Researcher: The target is an archaeal DUF3303 domain-containing protein.

Target sequence: MMAIMFFAYKELSEEEEEQAGKEWDELLEKLPEGIEITTVDHAFGTEYNGFLIIEAADFQTYLRFWKSLKDDIRWYVSRTRTIIGTER

Starting minibinder: SNLSPADEAAQTALFNRYRAQLEAIVAAAGGGLPDYRPIVRVLREIARLYGVEPQVTDEHWEELVRELRRERVRSVEEAFIHFTIFLDRYVQ

In silico complex, binder last:
């Protein structure tokens, strides 16, 4: 299954931005089995700052990851919006 | 948040039991439209299993019932798609 998660940053200091980027890099190094992510940091034509393309092996793998992701990013991401698709 | 291997196994076992309940509800429809209120009741238990249910109001759950009915959802996979979008809409 495939998800596109748009995200918007909170207002952060330079130090907070650096810490968030570091934590994001660490998260990408420890992705659970069955999860692949493409990160787009700068999006144009939307109110969101960027988006993730998330490929998940199945729904349970996605839901567990989604919960963990939301918990991890909540301190620097103010909101998300997700659309879900399946390949033809 | 990292669960222990034992806690992940317990979560998976409960998820599979809830999935089996959803499959039974869909099967009872015999190829027709299932009863969406029982489906949403089980989806609400899945939300509790993952610790996100308290962020969602009874009115939001009623919205999910109406959404599944409007979209004429006929499979557990389709129900999970709508449920995932619904959770992202209302869970911070």
């Amino acid at each position: 299954m495939m998800a596109i998660m748009f995200f918007a940053y909170k207002e952060l200091s330079e130090e907070e931005e650096e810490q968030a980027g570091k934590e994001w890099d660490e998260l990408l190094e420890k992705l659970p089995e069955g999860i692949e992510i493409t990160t787009v940091d700068h999006a144009f034509g939307t109110e969101y700052n960027g988006f993730l393309i998330i490929e998940a092996a199945d729904f349970q793998t996605y839901l567990r990851f989604w919960k963990s992701l939301k918990d991890d990013i909540r301190w620097y991401v103010s909101r998300t919006r997700t659309i879900i698709g399946t390949e033809r | 948040s990292n669960l222990s291997p034992a806690d992940e196994a317990a979560q998976t076992a409960l998820f599979n039991r809830y999935r089996a309940q959803l499959e039974a509800i869909v099967a009872a429809a015999g190829g027709g439209l299932p009863d969406y209120r029982p489906i949403v009741r089980v989806l609400r238990e899945i939300a509790r299993l993952y610790g996100v249910e308290p962020q969602v109001t009874d009115e939001h759950w009623e919205e999910l019932v109406r959404e599944l009915r409007r979209e004429r959802v006929r499979s557990v996979e389709e129900a999970f798609i709508h449920f995932t979008i619904f959770l992202d809409r209302y869970v911070q």

Modeller: All structures and binding outcomes here come from predicted complexes and are not measurements.

Researcher: What does E8D/F15M/D88V/Q92P do to the binder?

Modeller: It ranks worse. In binder helix 4, valine keeps nonpolar contact but cannot make D88's hydrogen bonds to target W66, T80 and T82. In helix 1, M15 loses target F59. D8 gains a salt bridge to target R64 and P92 a backbone hydrogen bond to K70, apparently too little to compensate. The starting design remains the working design.

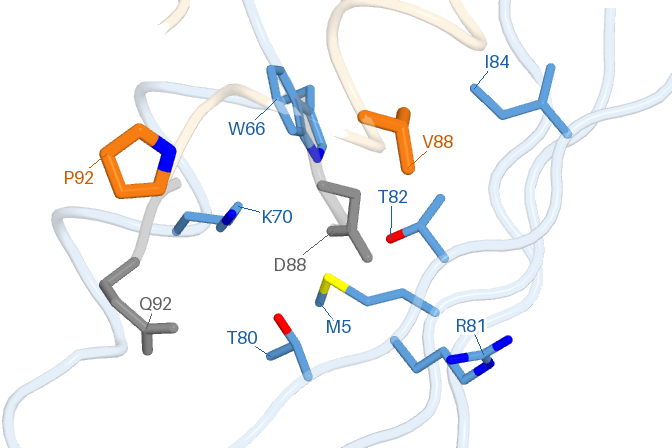
D88V and Q92P near target W66, K70, T80 and T82, with old side chains gray, new ones orange and target residues blue. Here and below, any dashes link polar atoms that lie close in one sampled model; the text goes by what most predictions agree on, which may be fewer bonds.

Researcher: And S1T/Q11S/F80P/I81V?

Modeller: That also ranks worse. The shorter S11 loses the hydrogen bond to target R64, as does binder T12. T1 keeps its backbone bond to target S68, and P80 and V81 still meet target F59 and I84. Proline could strain helix 4, but no mutation is isolated.

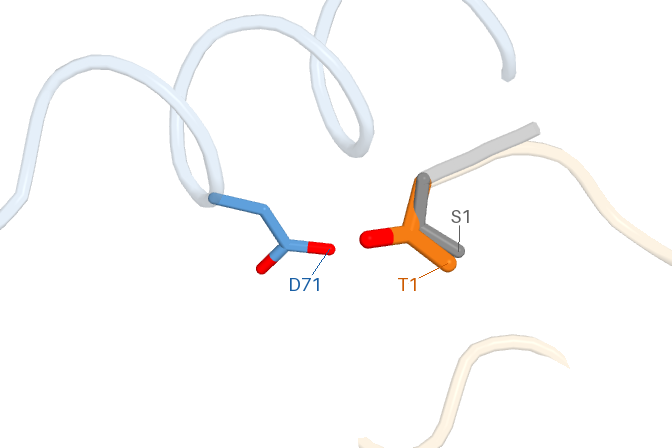
S1T beside target D71.

Researcher: What about Y50E, in helix 2?

Modeller: The ranking holds about level. Tyrosine lies against target L63 and R64. Glutamate keeps L63, hydrogen-bonds to Q60 and forms a salt bridge with R64, while binder Q11 loses its bond to that arginine. The gains and losses may cancel.

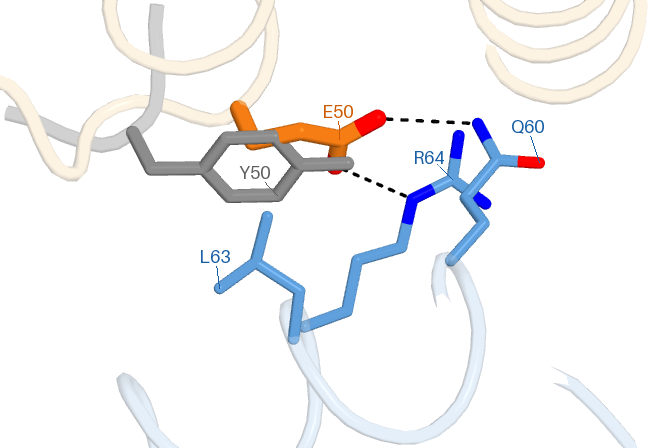
Y50E with target Q60, L63 and R64.

Researcher: How does D88W fare on its own?

Modeller: Far worse, and the binder can no longer be placed reliably. Aspartate's compact carboxylate accepts hydrogen bonds from target W66, T80 and T82. A bulky indole cannot take over that role and probably crowds the site.

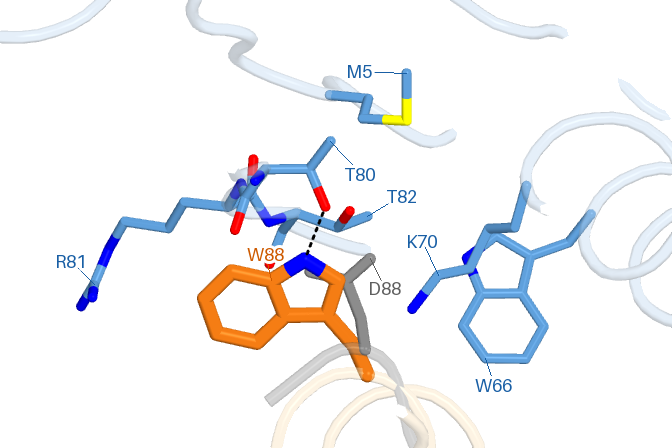
D88W near target W66, T80, R81 and T82.

Researcher: What happens with E77Q, in helix 4?

Modeller: It ranks about the same. E77 has no consistent partner on the target and glutamine only grazes target T86, so the charge seems to matter little.

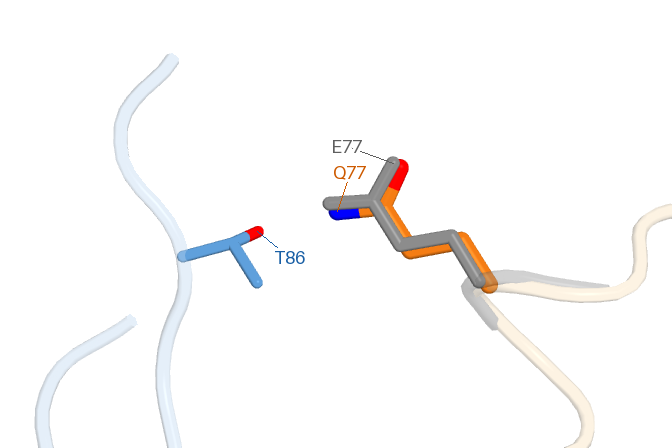
E77Q beside target T86.

Researcher: How about Y50L/E77R/F80Y/D88T?

Modeller: This round ranks far worse, with no dependable binding geometry to interpret. Losing D88 is a plausible cause, since threonine is polar but lacks the carboxylate's charge and reach. The accompanying mutations could also contribute.

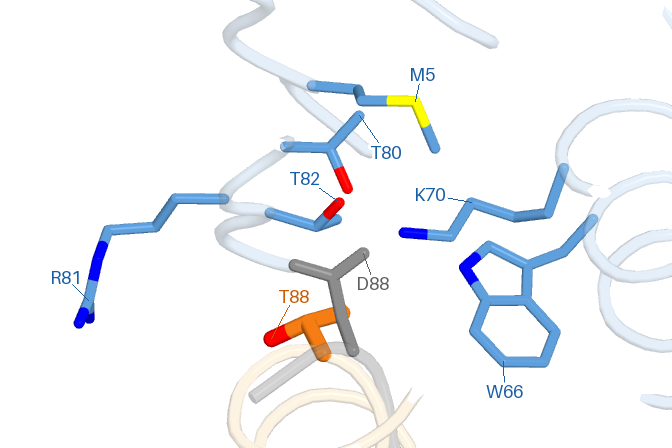
D88T, overlaid on the earlier design's pose, near target W66, T80 and T82.

Researcher: And D88K alone?

Modeller: Again far worse, with the binder's position uncertain. Lysine is a long, positive hydrogen-bond donor replacing a short, negative acceptor, and target K70 nearby could repel it. Being charged is evidently not enough here.

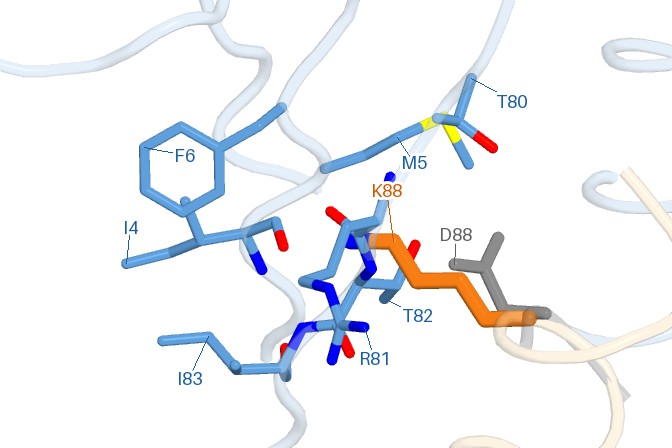
D88K, overlaid on the earlier design's pose, near target M5, T80, R81 and T82.

Researcher: What does T12D do in helix 1?

Modeller: It ranks better and becomes the working design. Threonine hydrogen-bonds to target Q60 and R64. Aspartate gives up Q60 but forms a salt bridge with R64, and binder E8 settles against the same arginine. Unlike Y50E, this adds the charge pair without costing binder Q11 its bond, which may explain the gain.

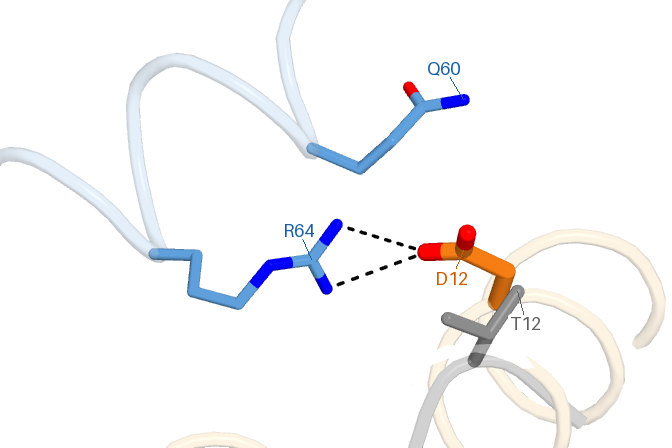
T12D with target Q60 and R64.

Researcher: With D12 in place, what about T84H in helix 4?

Modeller: The ranking improves, so H84 joins the working design. Threonine touches target Y62 and I84. Histidine keeps these, reaches W66 and T82, and hydrogen-bonds to Y62 and W66. Binder E8 also gains a salt bridge to target R64, although binder I81 loses target I84 and D88 loses its bond to target T80. The larger side chain probably fills this partly aromatic site more fully.

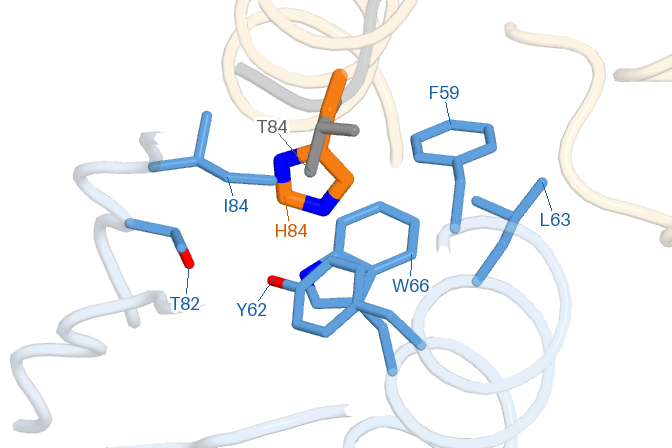
T84H among target Y62, W66, T82 and I84.

Researcher: And F15Y, in helix 1?

Modeller: That ranks worse. The ring stays against target Q60 but loses F59, and binder E8 leaves target R64. Binder D12 and Y50 gain hydrogen bonds to Q60, seemingly without making up the loss. The added hydroxyl may shift how the helix sits.

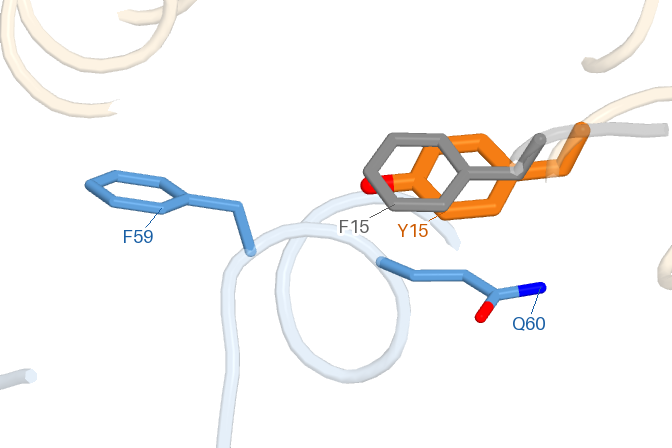
F15Y with target F59 and Q60.

Researcher: What comes of Q11Y/H84W/L87M/Q92W?

Modeller: A far worse ranking. Y11 loses target R64, W84 lacks histidine's hydrogen bonds, and M87 only brushes target W66, where leucine rests against it. The terminal W92 spreads over target K70, R74 and V77 through T80, but that extra surface does not rescue the combination.

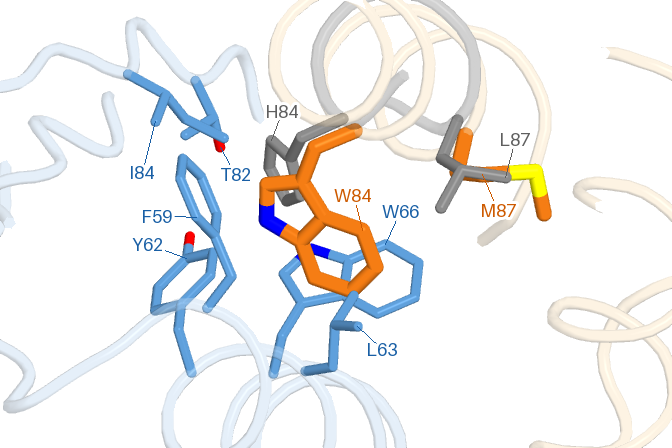
H84W and L87M near target Y62, L63, W66 and I84.

Researcher: How does F15T/I46Y/H84L/Q92W compare?

Modeller: It too ranks far worse. T15 hydrogen-bonds to target Q60 but loses F59, Y46 makes no steady contact, and binder E8 leaves target R64. L84 trades hydrogen bonds for nonpolar contact with target M1, F59 and L63, while W92 again lies broadly across the target. Their separate effects cannot be told apart.

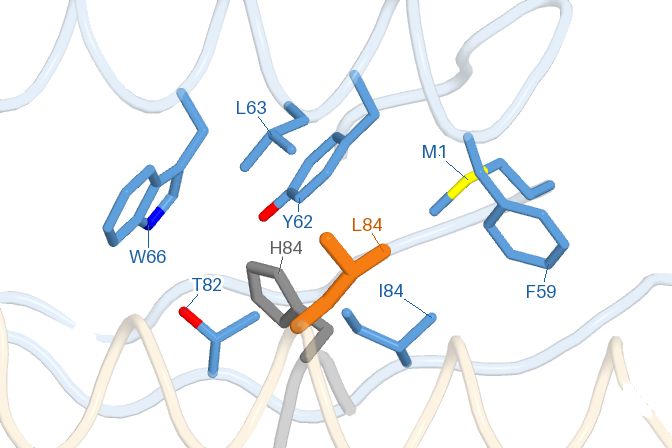
H84L among target M1, F59, Y62, L63 and I84.

Researcher: And L49N, in helix 2?

Modeller: The ranking is essentially unchanged. Neither side chain engages the target consistently, which probably explains the tolerance.

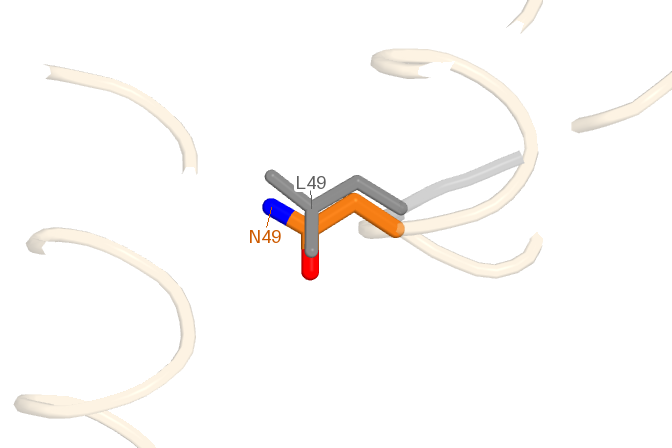
L49N, with no target residue close enough to draw.

Researcher: What about E8L/Q11H/D12L/F83V?

Modeller: It ranks far below the working design. The helix 1 mutations remove the salt bridges and hydrogen bond around target R64, and leucine offers no partner for a positive charge. The smaller V83 also nearly loses target F59. Either loss could matter.

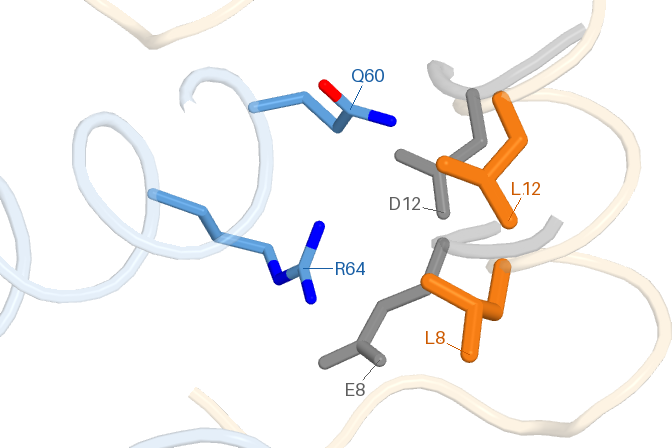
D12L and E8L with target Q60 and R64.

Researcher: How does Y50F/F80M/H84L/Q92N do?

Modeller: It ranks better, and all of its mutations enter the working design. F50 adds target Q60 to L63 and R64. L84 gives up histidine's hydrogen bonds and nestles among target M1, F59, Y62, L63 and I84, while binder D88 gains a bond to target W66. M80 keeps target F59, and N92 keeps the backbone bond to R74. Better nonpolar fit is a plausible reason, but H84L also appears in a far worse combination, so it cannot take the credit alone.

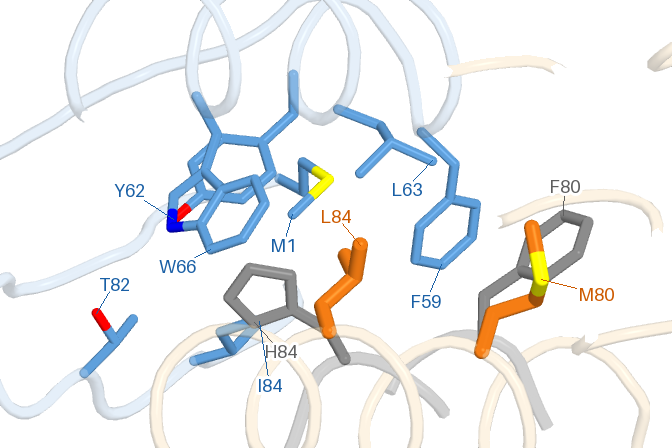
H84L and F80M near target M1, F59, Y62, L63 and I84.

Researcher: What does H60R do in helix 3?

Modeller: It ranks much the same. Neither histidine nor arginine has a steady target partner there, so the added charge probably goes unused.

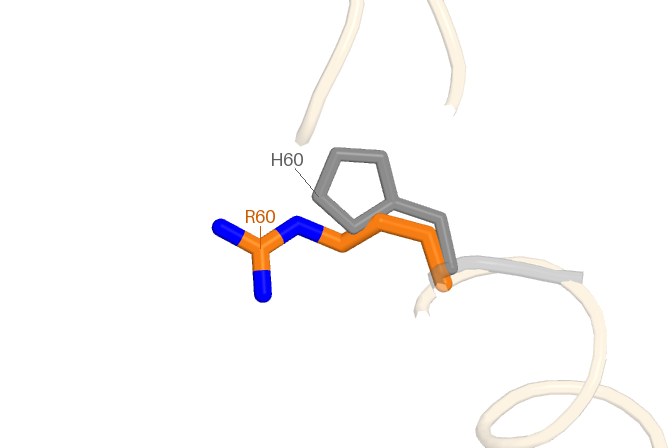
H60R, with no target residue close enough to draw.

Researcher: And E8Q?

Modeller: No real change in rank. In this working design E8 lies against target R64 without a salt bridge, and glutamine does likewise. The charge seems dispensable with binder D12 present.

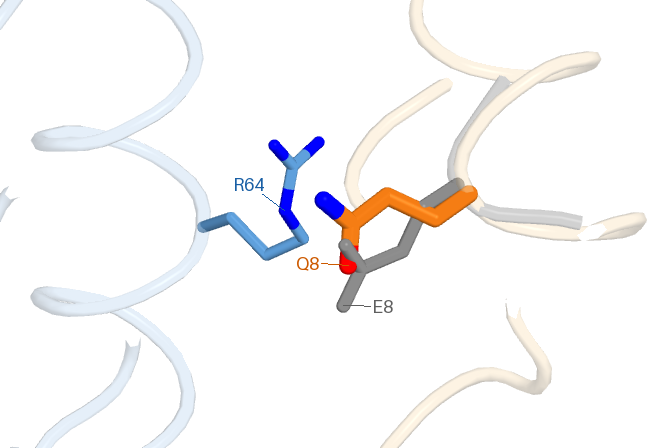
E8Q beside target R64.

Researcher: What about L87M by itself?

Modeller: It ranks far worse. Both side chains contact target W66, so the contacts do not explain the drop. Branched leucine may fit the ring better than flexible methionine. This mutation could also have hurt the earlier round that included it.

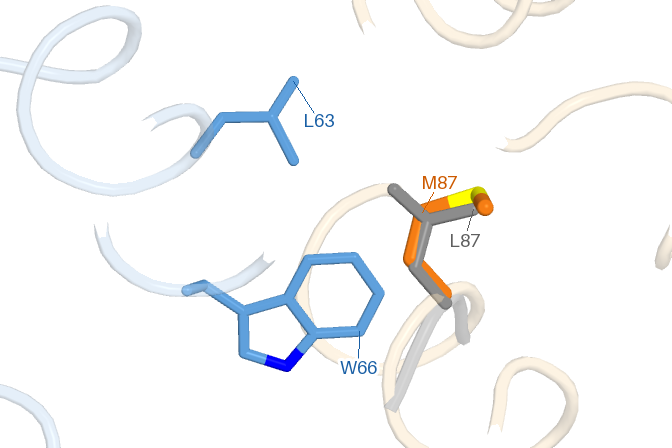
L87M near target L63 and W66.

Researcher: And L14E/F50Y/M80Y/N92Q?

Modeller: That combination ranks worse. Y50 loses target Q60, and Q92 swaps the backbone bond to target R74 for a hydrogen bond to K70. Y80 still meets target F59, and binder position 14 stays off the interface. No single cause can be assigned.

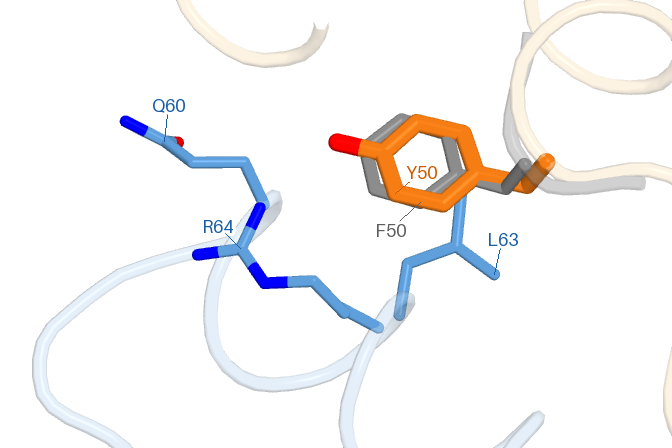
F50Y with target Q60, L63 and R64.

Researcher: Which design comes out on top?

Modeller: The one carrying T12D/Y50F/F80M/T84L/Q92N. It ranks far better than the start, with a confidently predicted interface.

Final sequence: SNLSPADEAAQDALFNRYRAQLEAIVAAAGGGLPDYRPIVRVLREIARLFGVEPQVTDEHWEELVRELRRERVRSVEEAMIHFLIFLDRYVN

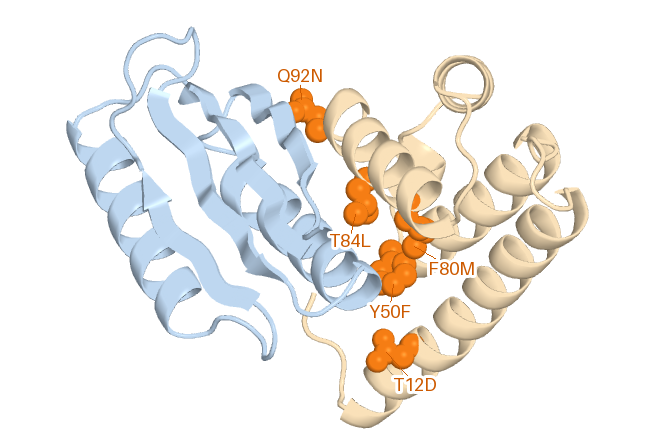
The final complex, with the target pale blue, the binder pale orange and side chains that differ from the start as orange spheres.

Researcher: What does this target want from a binder?

Modeller: The predictions favor a nonpolar helix face with well-placed acids beside it. Binder D88 appears central, bonding to target W66, T80 and T82 and pairing with K70 in the final model. Every design replacing it ranks lower. Binder D12, supported by Q11, suits target R64.

For the nonpolar face, they favor leucine at binder position 87 against target W66, and a medium-sized side chain at 84 near target Y62 and I84. Histidine beats threonine there, and the top design uses leucine. Binder M80 and I81 cover target F59, F50 lies across target L63 and R64, and phenylalanine is preferred to tyrosine at binder position 15.

The changes to avoid are a bulky or positive residue at binder position 88, methionine at 87, and probably stripping the polar groups around target R64. Binder positions 49, 60 and 77 tolerate their single mutations, while extra contact, as from tryptophan at 92, is no guarantee of stronger predicted binding.